# Lecture Notes: Mutating a Nanobody Against a Metallo-beta-lactamase Family Protein

The target is a metallo-beta-lactamase family protein from Bacillales, numbered sequentially along the chain shown: MIRKNHLYQLTFLPRVFPVSCYLIEEEHELTLIDAALPYSTNAILNHEKMIGKPITRIVLTHAHDDHVGSLDSLKNILSEAKVYISEREALILKGDKTILPHESPLPIRGGVPKKVRTIPDVYLKDGDIIGSLQALSTPGHTPGSMSFIDTRDQSIIAGDAFQTRGGIAVSGR

The starting binder is a nanobody, numbered the same way: QVQLQESGGGLVQAGGSLRLSCAASGNIDSLYFMGWYRQAPGKEREFVAAILGGGSTNYADSVKGRFTISRDNAKNTVYLQMNSLKPEDTAVYYCASGDGDYWGQGTQVTVSS

Predicted structure:
Amino acid sequence: MIRKNHLYQLTFLPRVFPVSCYLIEEEHELTLIDAALPYSTNAILNHEKMIGKPITRIVLTHAHDDHVGSLDSLKNILSEAKVYISEREALILKGDKTILPHESPLPIRGGVPKKVRTIPDVYLKDGDIIGSLQALSTPGHTPGSMSFIDTRDQSIIAGDAFQTRGGIAVSGR
Amino acid sequence: QVQLQESGGGLVQAGGSLRLSCAASGNIDSLYFMGWYRQAPGKEREFVAAILGGGSTNYADSVKGRFTISRDNAKNTVYLQMNSLKPEDTAVYYCASGDGDYWGQGTQVTVSS
């Protein structure tokens, strides 16, 4: 686990197929960005305990199956946590690979989840505020991909989109 | 709680092909990551190829373009198609899952020059 300012980064499969999720510390709560692999639930919950603040928000950058793997398990345990995703990615989260009008004609690459049961609570738009984070629409990797700026220090969490300036973000490979 | 069984190893001439299989059983979350590793005599175990439950793959540079990993989720089986084999590919090949927590017994691949 890597910590910088208000951000804790958890990386799974670091040498082979790196997949990251992030805990963003607020005054009394945590925001989880992405849910990593299906077997990541206990590691995420252990870091919640170590920090000593509850995860109250689960915020998804995009809906590839290696970013939402623990979503159902976490939501079952953290039943009061609110789930945030862009409206476009919510369709992909249901398993819909359809390319919409005005999108690149290239198919969505990578694994799309087939069995996620969690229904998002909040559909994000460009510019939306989630605690200390501001959402930024960054389509490309998937059509509805989002990145997040921590407004306290201008660090950027891009998921798989880009390496960024002004903050630390690690692309999964 | 995970069992992995490799098969398909053997002796092959350089330039030839082999297909390895890994039959898996156990906890479905632990089988989300499946990978192949290899260990040559006197060397450390090294990564070869990996596949995730959603189909995303990664390869070591030394095997890109020659090896293909695939999976059949209905059979819980992962395959490694090895083409254009070189003597340097000679090793015991291991199937792994669960972020490296579970390993098969290994299958020998020997590539003769």
């Amino acid at each position: 686990m890597i910590r910088k300012n208000h951000l804790y980064q958890l990386t799974f499969l670091p040498r082979v197929f790196p997949v990251s999720c992030y805990l963003i510390e607020e005054e009394h709560e945590l925001t989880l960005i992405d849910a990593a692999l299906p077997y990541s639930t206990n590691a995420i919950l252990n870091h919640e305990k170590m920090i000593g603040k509850p995860i109250t928000r689960i915020v998804l950058t995009h809906a590839h199956d290696d970013h939402v793997g623990s979503l159902d398990s976490l939501k079952n345990i953290l039943s009061e946590a609110k789930v945030y995703i862009s409206e476009r990615e919510a369709l992909i989260l249901k398993g819909d690979k359809t390319i919409l009008p005005h999108e690149s004609p290239l198919p969505i690459r990578g694994g799309v989840p087939k069995k996620v049961r969690t229904i998002p609570d909040v559909y994000l738009k460009d510019g939306d505020i989630i605690g200390s984070l501001q959402a930024l629409s960054t389509p490309g990797h998937t059509p509805g991909s989002m990145s997040f700026i921590d407004t306290r220090d201008q660090s950027i969490i891009a998921g798989d989109a880009f390496q960024t300036r002004g903050g630390i973000a690690v692309s999964g490979r | 709680q995970v069992q992995l069984q490799e098969s398909g190893g053997g002796l092959v001439q350089a330039g030839g092909s082999l297909r390895l299989s890994c039959a898996a059983s156990g906890n479905i979350d632990s089988l989300y990551f499946m990978g192949w590793y290899r260990q040559a005599p006197g060397k450390e175990r090294e990564f070869v190829a990996a596949i995730l439950g959603g189909g995303s793959t990664n390869y070591a540079d030394s095997v890109k373009g020659r090896f293909t990993i695939s999976r059949d989720n209905a059979k819980n089986t992962v395959y490694l198609q090895m083409n254009s084999l070189k003597p340097e590919d000679t090793a015991v090949y291991y199937c792994a899952s669960g972020d490296g927590d579970y390993w098969g017994q290994g299958t020998q691949v020997t590539v003769s020059s």

Structures and binding outcomes alike in these notes are computed by models; none was measured.

## Tyr32Asn and Leu52Asn

The starting design was the first incumbent. In its CDR1, Tyr32 packed on target Leu37 and Pro38 and hydrogen-bonded to target Asp65. In CDR2, Leu52 packed on target Phe17 and Asp66. Both became asparagine.

Binding affinity following the two mutations was predicted to turn out lower, so the incumbent stayed. The model gave no reliable placement for the mutant, so its new contacts cannot be read. A likely reason is that small polar side chains replaced larger ones that had covered apolar target surface.

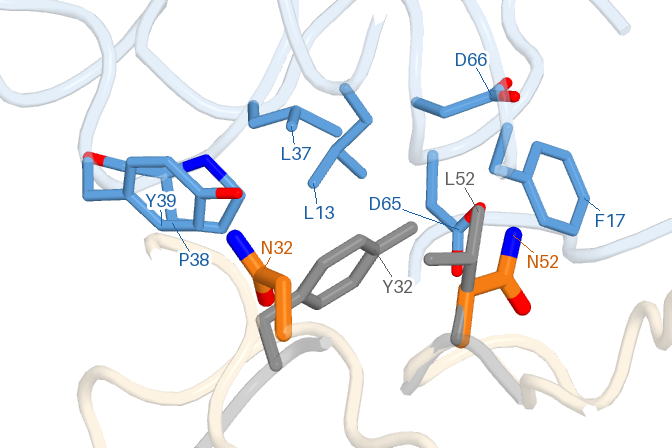
Tyr32Asn and Leu52Asn laid onto the earlier pose, with old side chains gray, new ones orange and target residues, including Phe17, Leu37, Pro38 and Asp65, blue. Here and below, any dashes link polar atoms that lie close in one sampled model; a bond that most other predictions lack is treated as absent in the text.

## Asp29Trp, Tyr32Phe and Asp99Trp

This mutant also started from the original design. Asp29 in CDR1 packed on target Pro38, and Asp99 in CDR3 packed on target Leu13 and Tyr39. Both became tryptophan, while Tyr32, with the contacts already described, became phenylalanine.

Against the target, the triple mutant was predicted to perform worse than the incumbent, which was kept. Again the modelled placement was too uncertain to interpret. Perhaps two bulky, uncharged rings suited sites that had held small acids poorly, but the mutant cannot separate that from the loss of the Tyr32 hydroxyl.

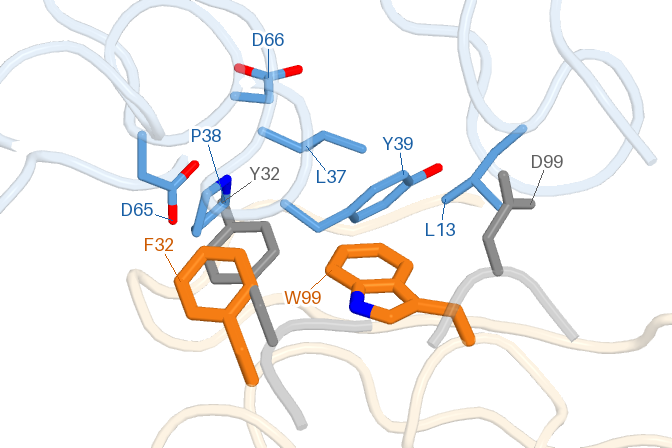
Asp99Trp and Tyr32Phe near target Leu13, Leu37, Pro38, Tyr39 and Asp65.

## Asp29Glu, Tyr32Ile and Asp99Leu

The same three positions changed in a different way. Asp29 kept its charge but gained length as glutamate, Tyr32 lost its ring to isoleucine, and Asp99 lost its charge to leucine. The old contacts were those on target Pro38, on Leu37, Pro38 and Asp65, and on Leu13 and Tyr39, respectively.

The mutant's binding to the target was predicted to underperform the incumbent's, and nothing was carried forward. No dependable new contacts emerged. Isoleucine has neither an aromatic ring nor a hydroxyl, which may have contributed, but the three effects remain tangled.

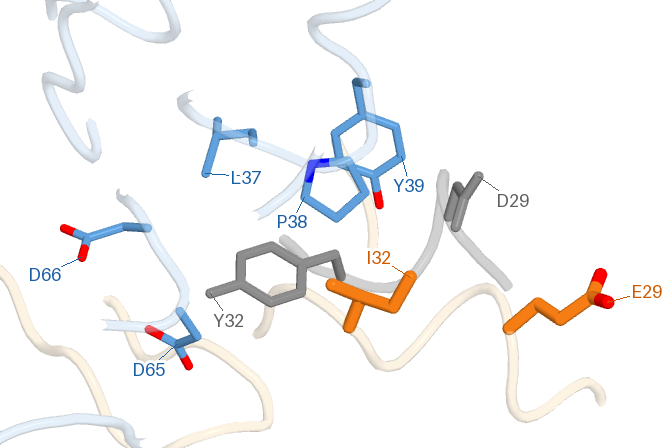
Tyr32Ile and Asp29Glu beside target Leu37, Pro38, Tyr39, Asp65 and Asp66.

## Asp29Gln and Tyr32Asn

Here Asp29, which packed on target Pro38, became the uncharged glutamine. Tyr32, which met target Leu37, Pro38 and Asp65, became asparagine.

In this mutant, the bond with the target was modelled as weaker than in the incumbent, so the starting design remained in place. The new side chains had no trustworthy position. Asparagine offers much less apolar surface than tyrosine, a plausible handicap beside leucine and proline.

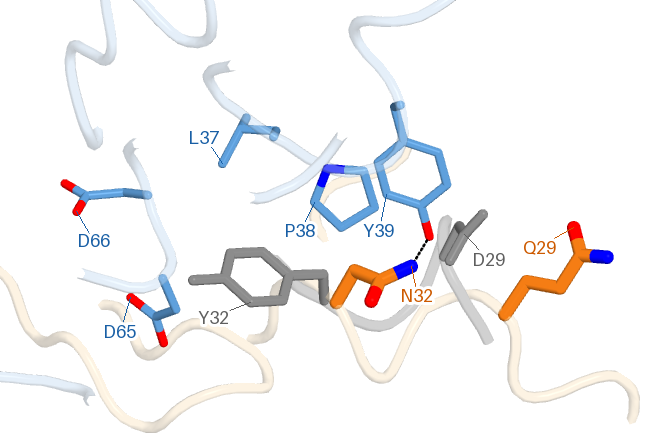
Tyr32Asn and Asp29Gln beside target Leu37, Pro38, Tyr39, Asp65 and Asp66.

## Ile51Leu, Ser56Phe and Asp99Glu

Two of these mutations lay in CDR2. Ile51 had no steady target contact, and Ser56 packed on target Phe17. The third was in CDR3, where Asp99 packed on target Leu13 and Tyr39.

Predicted affinity for the triple mutant went up by a large margin, and it became the incumbent. Phe56 packed on target Phe17 and Gly110, while Leu51 only grazed Phe17. Glu99 packed on target Phe12, Leu13 and Tyr39, and its side chain hydrogen-bonded to Tyr39 and to the backbone of Leu13. The unchanged Phe33 also gained packing on Phe17. Longer reach at 99 and a larger apolar ring at 56 probably helped, although their shares cannot be divided.

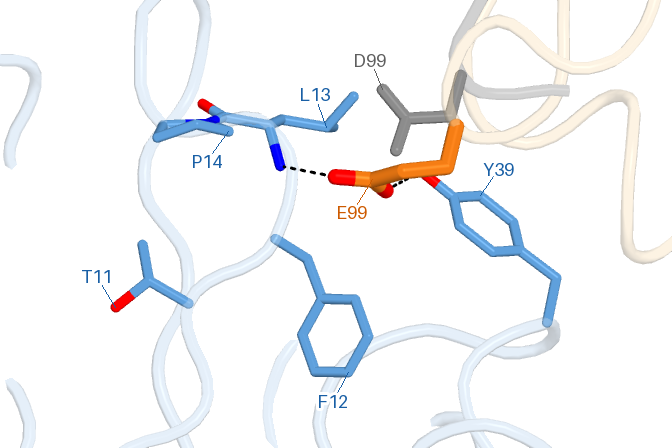
Asp99Glu with target Thr11, Phe12, Leu13, Pro14 and Tyr39.

## Tyr59Asn and Gly98Thr

From the new incumbent, Tyr59 in CDR2, which had no steady target contact, became asparagine. Gly98 in CDR3, which lightly touched target Leu13 and Tyr39, became threonine.

Binding affinity following these mutations was predicted to turn out much lower, and the incumbent was retained. The mutant's interface was not modelled with confidence. Threonine adds a side chain where glycine has none, so crowding is possible, but the sparse earlier contacts do not explain so large a drop.

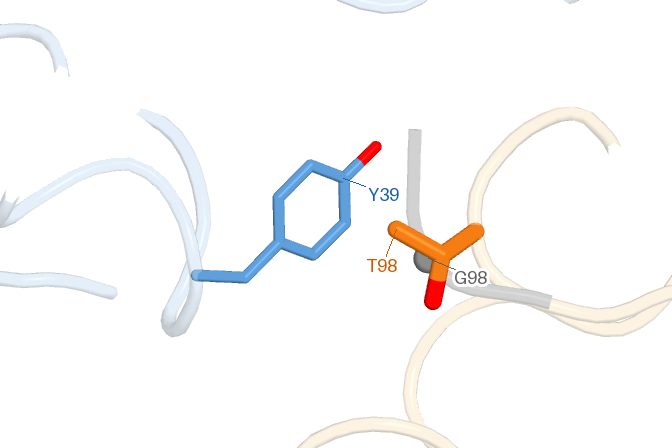
Gly98Thr beside target Tyr39.

## Tyr32Phe and Thr57Tyr

In the incumbent, Tyr32 packed on target Leu37, Pro38 and Asp65, with its hydrogen bond to Asp65 no longer present. It became phenylalanine. Thr57 in CDR2, which brushed target Phe17, became tyrosine.

Against the target, the double mutant was predicted to perform better than the incumbent and replaced it. Phe32 kept the earlier packing and added target Asp66. Tyr57 still only brushed Phe17. Nearby, Leu52 gained packing on target Leu37 and Asp66, and the backbone of Gly54 hydrogen-bonded to Asp65. Phenylalanine kept the aromatic ring, and the missing hydroxyl cost no modelled hydrogen bond; the contribution of Tyr57 is unclear.

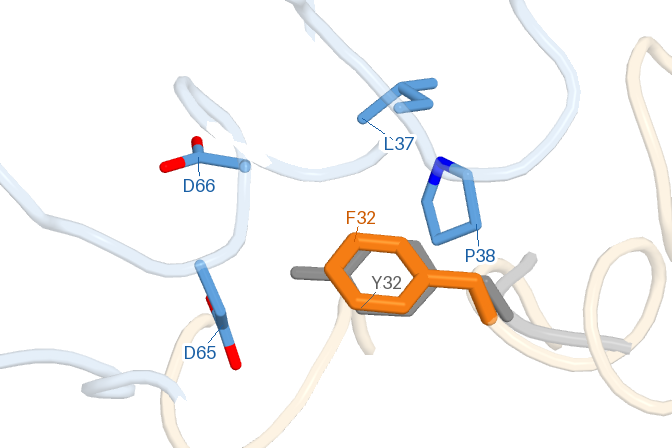
Tyr32Phe with target Leu37, Pro38, Asp65 and Asp66.

## Ser30Gln and Asn58Arg

Ser30 in CDR1 had only a slight contact with target Tyr39 and became glutamine. Asn58 in CDR2 packed on target Phe17, and its side chain hydrogen-bonded to the backbone of Val16. It became arginine.

The mutant's binding to the target was predicted to outperform the incumbent's, so both mutations were carried forward. Gln30 packed on Tyr39. Arg58 preserved the hydrogen bond and the Phe17 contact while adding packing on Val16. Both new side chains are longer, which probably let them cover more of the target.

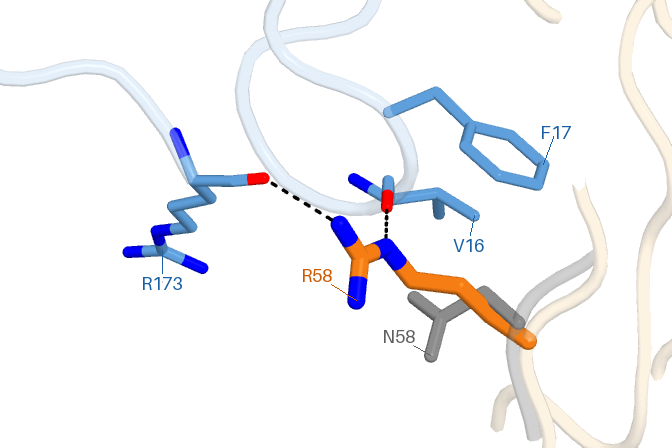
Asn58Arg with target Val16, Phe17 and Arg173.

## Gln30Arg, Phe33Ile and Leu51Thr

Three incumbent residues changed. Gln30 packed on target Tyr39, Phe33 in CDR1 packed on target Leu13, Val16 and Phe17, and Leu51 barely met Phe17. They became arginine, isoleucine and threonine.

In this mutant, the bond with the target was modelled as much weaker than in the incumbent, which stayed. No new contacts could be assigned with confidence. Losing the aromatic ring of Phe33 from an apolar patch is one plausible cause among three.

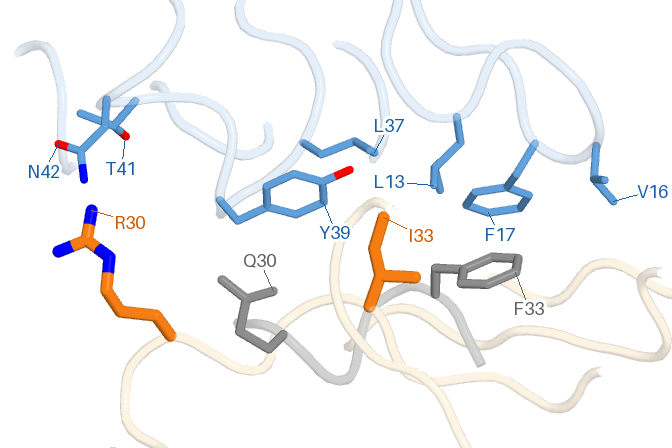
Phe33Ile and Gln30Arg near target Leu13, Val16, Phe17, Leu37 and Tyr39.

## Asp29Leu and Leu51Arg

Asp29, packed on target Pro38, became leucine. Leu51, at the edge of target Phe17, became arginine.

Predicted affinity for the double mutant went down sharply, leaving the incumbent unchanged. Leu29 still packed on Pro38, but Arg51 had no steady target contact. Farther off, Glu99 lost its packing on target Phe12 and its hydrogen bond to Tyr39. Swapping an acid for an apolar residue and adding a positive charge may have disturbed the loops, though the contacts do not show how.

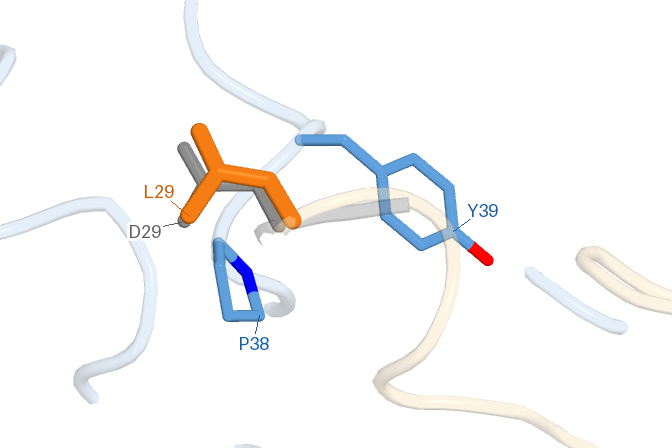
Asp29Leu beside target Pro38 and Tyr39.

## Phe56His, Gly98Gln and Glu99Phe

By now Phe56 packed on target Phe17, His64, Asp66 and Gly110, and the backbone of Gly98 hydrogen-bonded to target Tyr39. Glu99 kept its packing on Phe12, Leu13 and Tyr39 and both hydrogen bonds. These residues became histidine, glutamine and phenylalanine.

Binding affinity following the three mutations was predicted to turn out far lower, and the incumbent was kept. The mutant's contacts were left unresolved. Phenylalanine cannot replace the hydrogen bonds of the Glu99 side chain, a likely part of the loss.

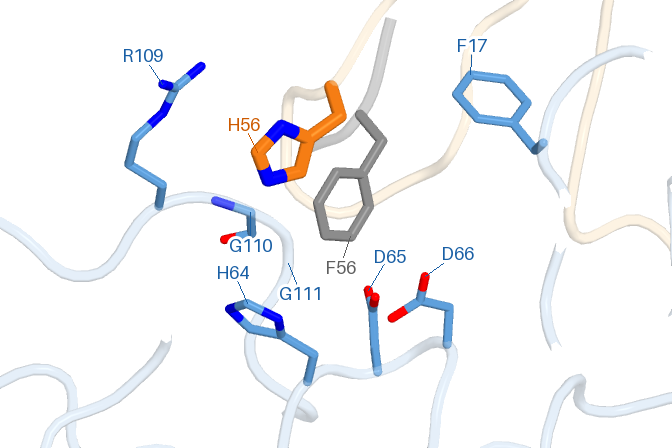
Phe56His laid onto the earlier pose, near target Phe17, His64, Asp66 and Gly110.

## Phe32Met, Leu51Asp and Arg58Gln

Phe32 packed on target Leu37, Pro38, Asp65 and Asp66 and became methionine. Leu51, with its faint Phe17 contact, became aspartate. Arg58, which packed on Val16 and Phe17 and hydrogen-bonded to the Val16 backbone, became glutamine.

Against the target, this mutant was predicted to perform far worse than the incumbent, which held its place. The binder sat differently in the model. Met32 packed on Tyr39 instead, Asp51 had no steady contact, and Gln58 kept only Phe17. The loss of an aromatic ring at 32 may have mattered, but the shifted pose blurs any single cause.

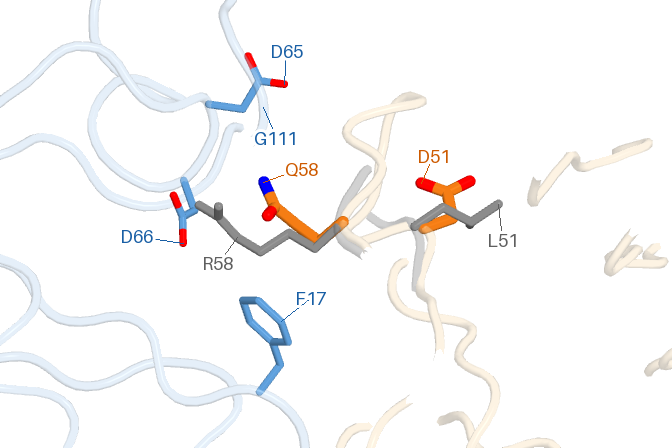
Arg58Gln and Leu51Asp, with the old binder laid onto the new pose, near target Phe17, Asp65, Asp66 and Gly111.

## Gly54Phe and Gly55Asn

The backbone of Gly54 hydrogen-bonded to target Asp65, while neighboring Gly55 just reached Gly110 and Gly111. They became phenylalanine and asparagine.

The mutant's binding to the target was predicted to fall far short of the incumbent's, so neither mutation was kept. Asn55 packed on Gly110 and hydrogen-bonded to its backbone, yet Phe54 had no steady contact and Phe56 lost its packing on Asp66. The bulk of Phe54 was probably hard to accommodate in this tight stretch.

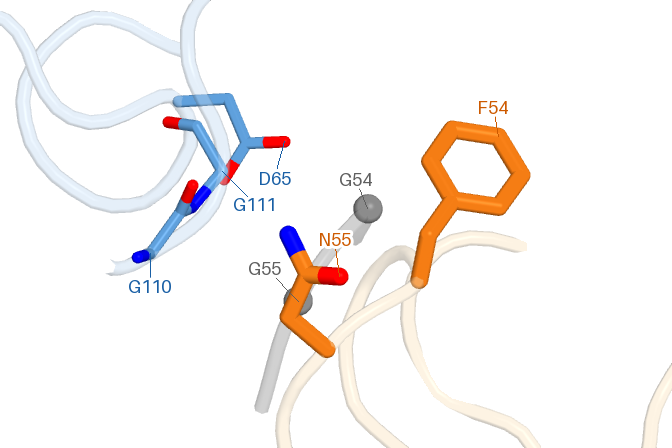
Gly55Asn and Gly54Phe near target Asp65, Gly110 and Gly111.

## Gly53Ser and Gly54Tyr

Gly53, which touched target Asp65 only lightly, became serine. Gly54, whose backbone hydrogen-bonded to Asp65, became tyrosine.

In this mutant, the bond with the target was modelled as much weaker than in the incumbent, which remained. No new arrangement could be trusted. Added bulk in the glycine stretch is again a reasonable suspect.

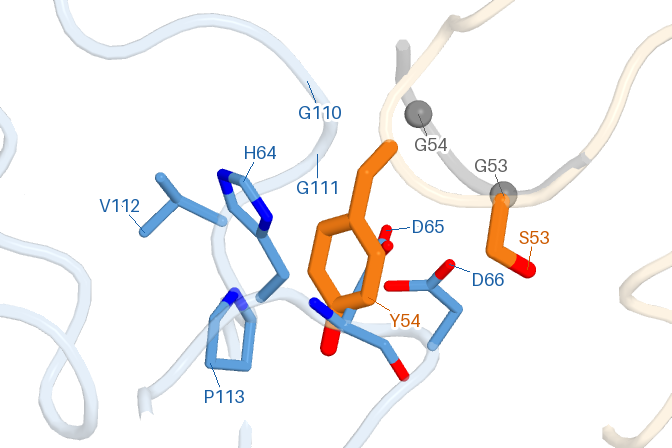
Gly54Tyr and Gly53Ser laid onto the earlier pose, near target His64, Asp65, Asp66 and Gly110.

## Phe33Tyr, Leu51Glu and Gly98Asn

Phe33 packed on target Leu13, Val16 and Phe17 and became tyrosine. Leu51, marginal at Phe17, became glutamate. Gly98, with its backbone hydrogen bond to Tyr39, became asparagine.

Predicted affinity for the triple mutant went down by a wide margin, and the incumbent survived. The new contacts stayed undefined. Tyrosine keeps the ring but brings a polar hydroxyl into apolar surroundings, one possible cost among several.

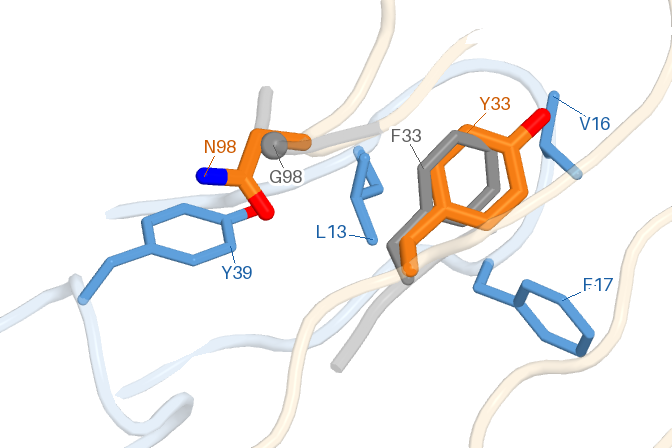
Phe33Tyr and Gly98Asn laid onto the earlier pose, near target Leu13, Val16, Phe17 and Tyr39.

## Phe32Lys, Leu52Gly and Phe56Trp

Phe32 still covered target Leu37, Pro38, Asp65 and Asp66 and became lysine. Leu52, packed on Phe17, Leu37 and Asp66, became glycine. Phe56, packed on Phe17, His64, Asp66 and Gly110, became tryptophan.

Binding affinity following these mutations was predicted to turn out far lower, and the incumbent was not replaced. The model offered no dependable contacts. Two apolar side chains were lost at once, probably a serious cost, while the effect of the larger ring at 56 cannot be isolated.

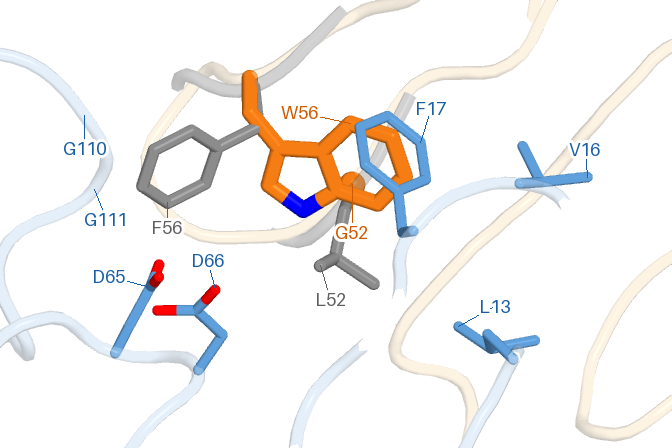
Phe56Trp and Leu52Gly laid onto the earlier pose, near target Phe17, Asp65, Asp66 and Gly110.

## The Final Design

The last incumbent, and so the best design overall, was the one completed by Ser30Gln and Asn58Arg. It also carried Tyr32Phe, Ile51Leu, Ser56Phe, Thr57Tyr and Asp99Glu, and its predicted binding was far better than that of the start.

Its sequence is: QVQLQESGGGLVQAGGSLRLSCAASGNIDQLFFMGWYRQAPGKEREFVAALLGGGFYRYADSVKGRFTISRDNAKNTVYLQMNSLKPEDTAVYYCASGEGDYWGQGTQVTVSS

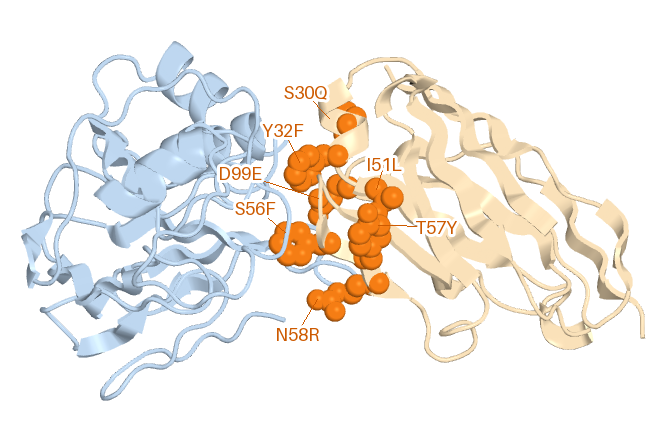
The whole final complex, with the target pale blue, the binder pale orange and the side chains that differ from the start shown as orange spheres.

## What This Target Wants From a Binder

The predictions favored an apolar, largely aromatic core. Phe32 covered target Leu37 and Pro38, Phe33 covered Leu13, Val16 and Phe17, and Leu52 and Phe56 met around Phe17 and Asp66. Polar, charged or non-aromatic replacements at 32 appeared only in weaker mutants, as did every change tried at 33 and 52. At 56, phenylalanine was favored over serine, histidine and tryptophan, always alongside other mutations.

Around that core, position 99 favored glutamate, an acid long enough to hydrogen-bond with target Tyr39 and the Leu13 backbone; tryptophan, leucine and phenylalanine there accompanied losses. Position 58 favored a long arginine on Val16 and Phe17, and position 30 favored glutamine on Tyr39 over arginine. Leucine at 51 was safer than polar or charged residues, though its direct contact was slight.

The predictions also favored leaving Gly53, Gly54, Gly55 and Gly98 without side chains, and keeping Asp29. Because these mutations were tested in combination, each lesson is a sound starting assumption, and single mutations would be needed to confirm it.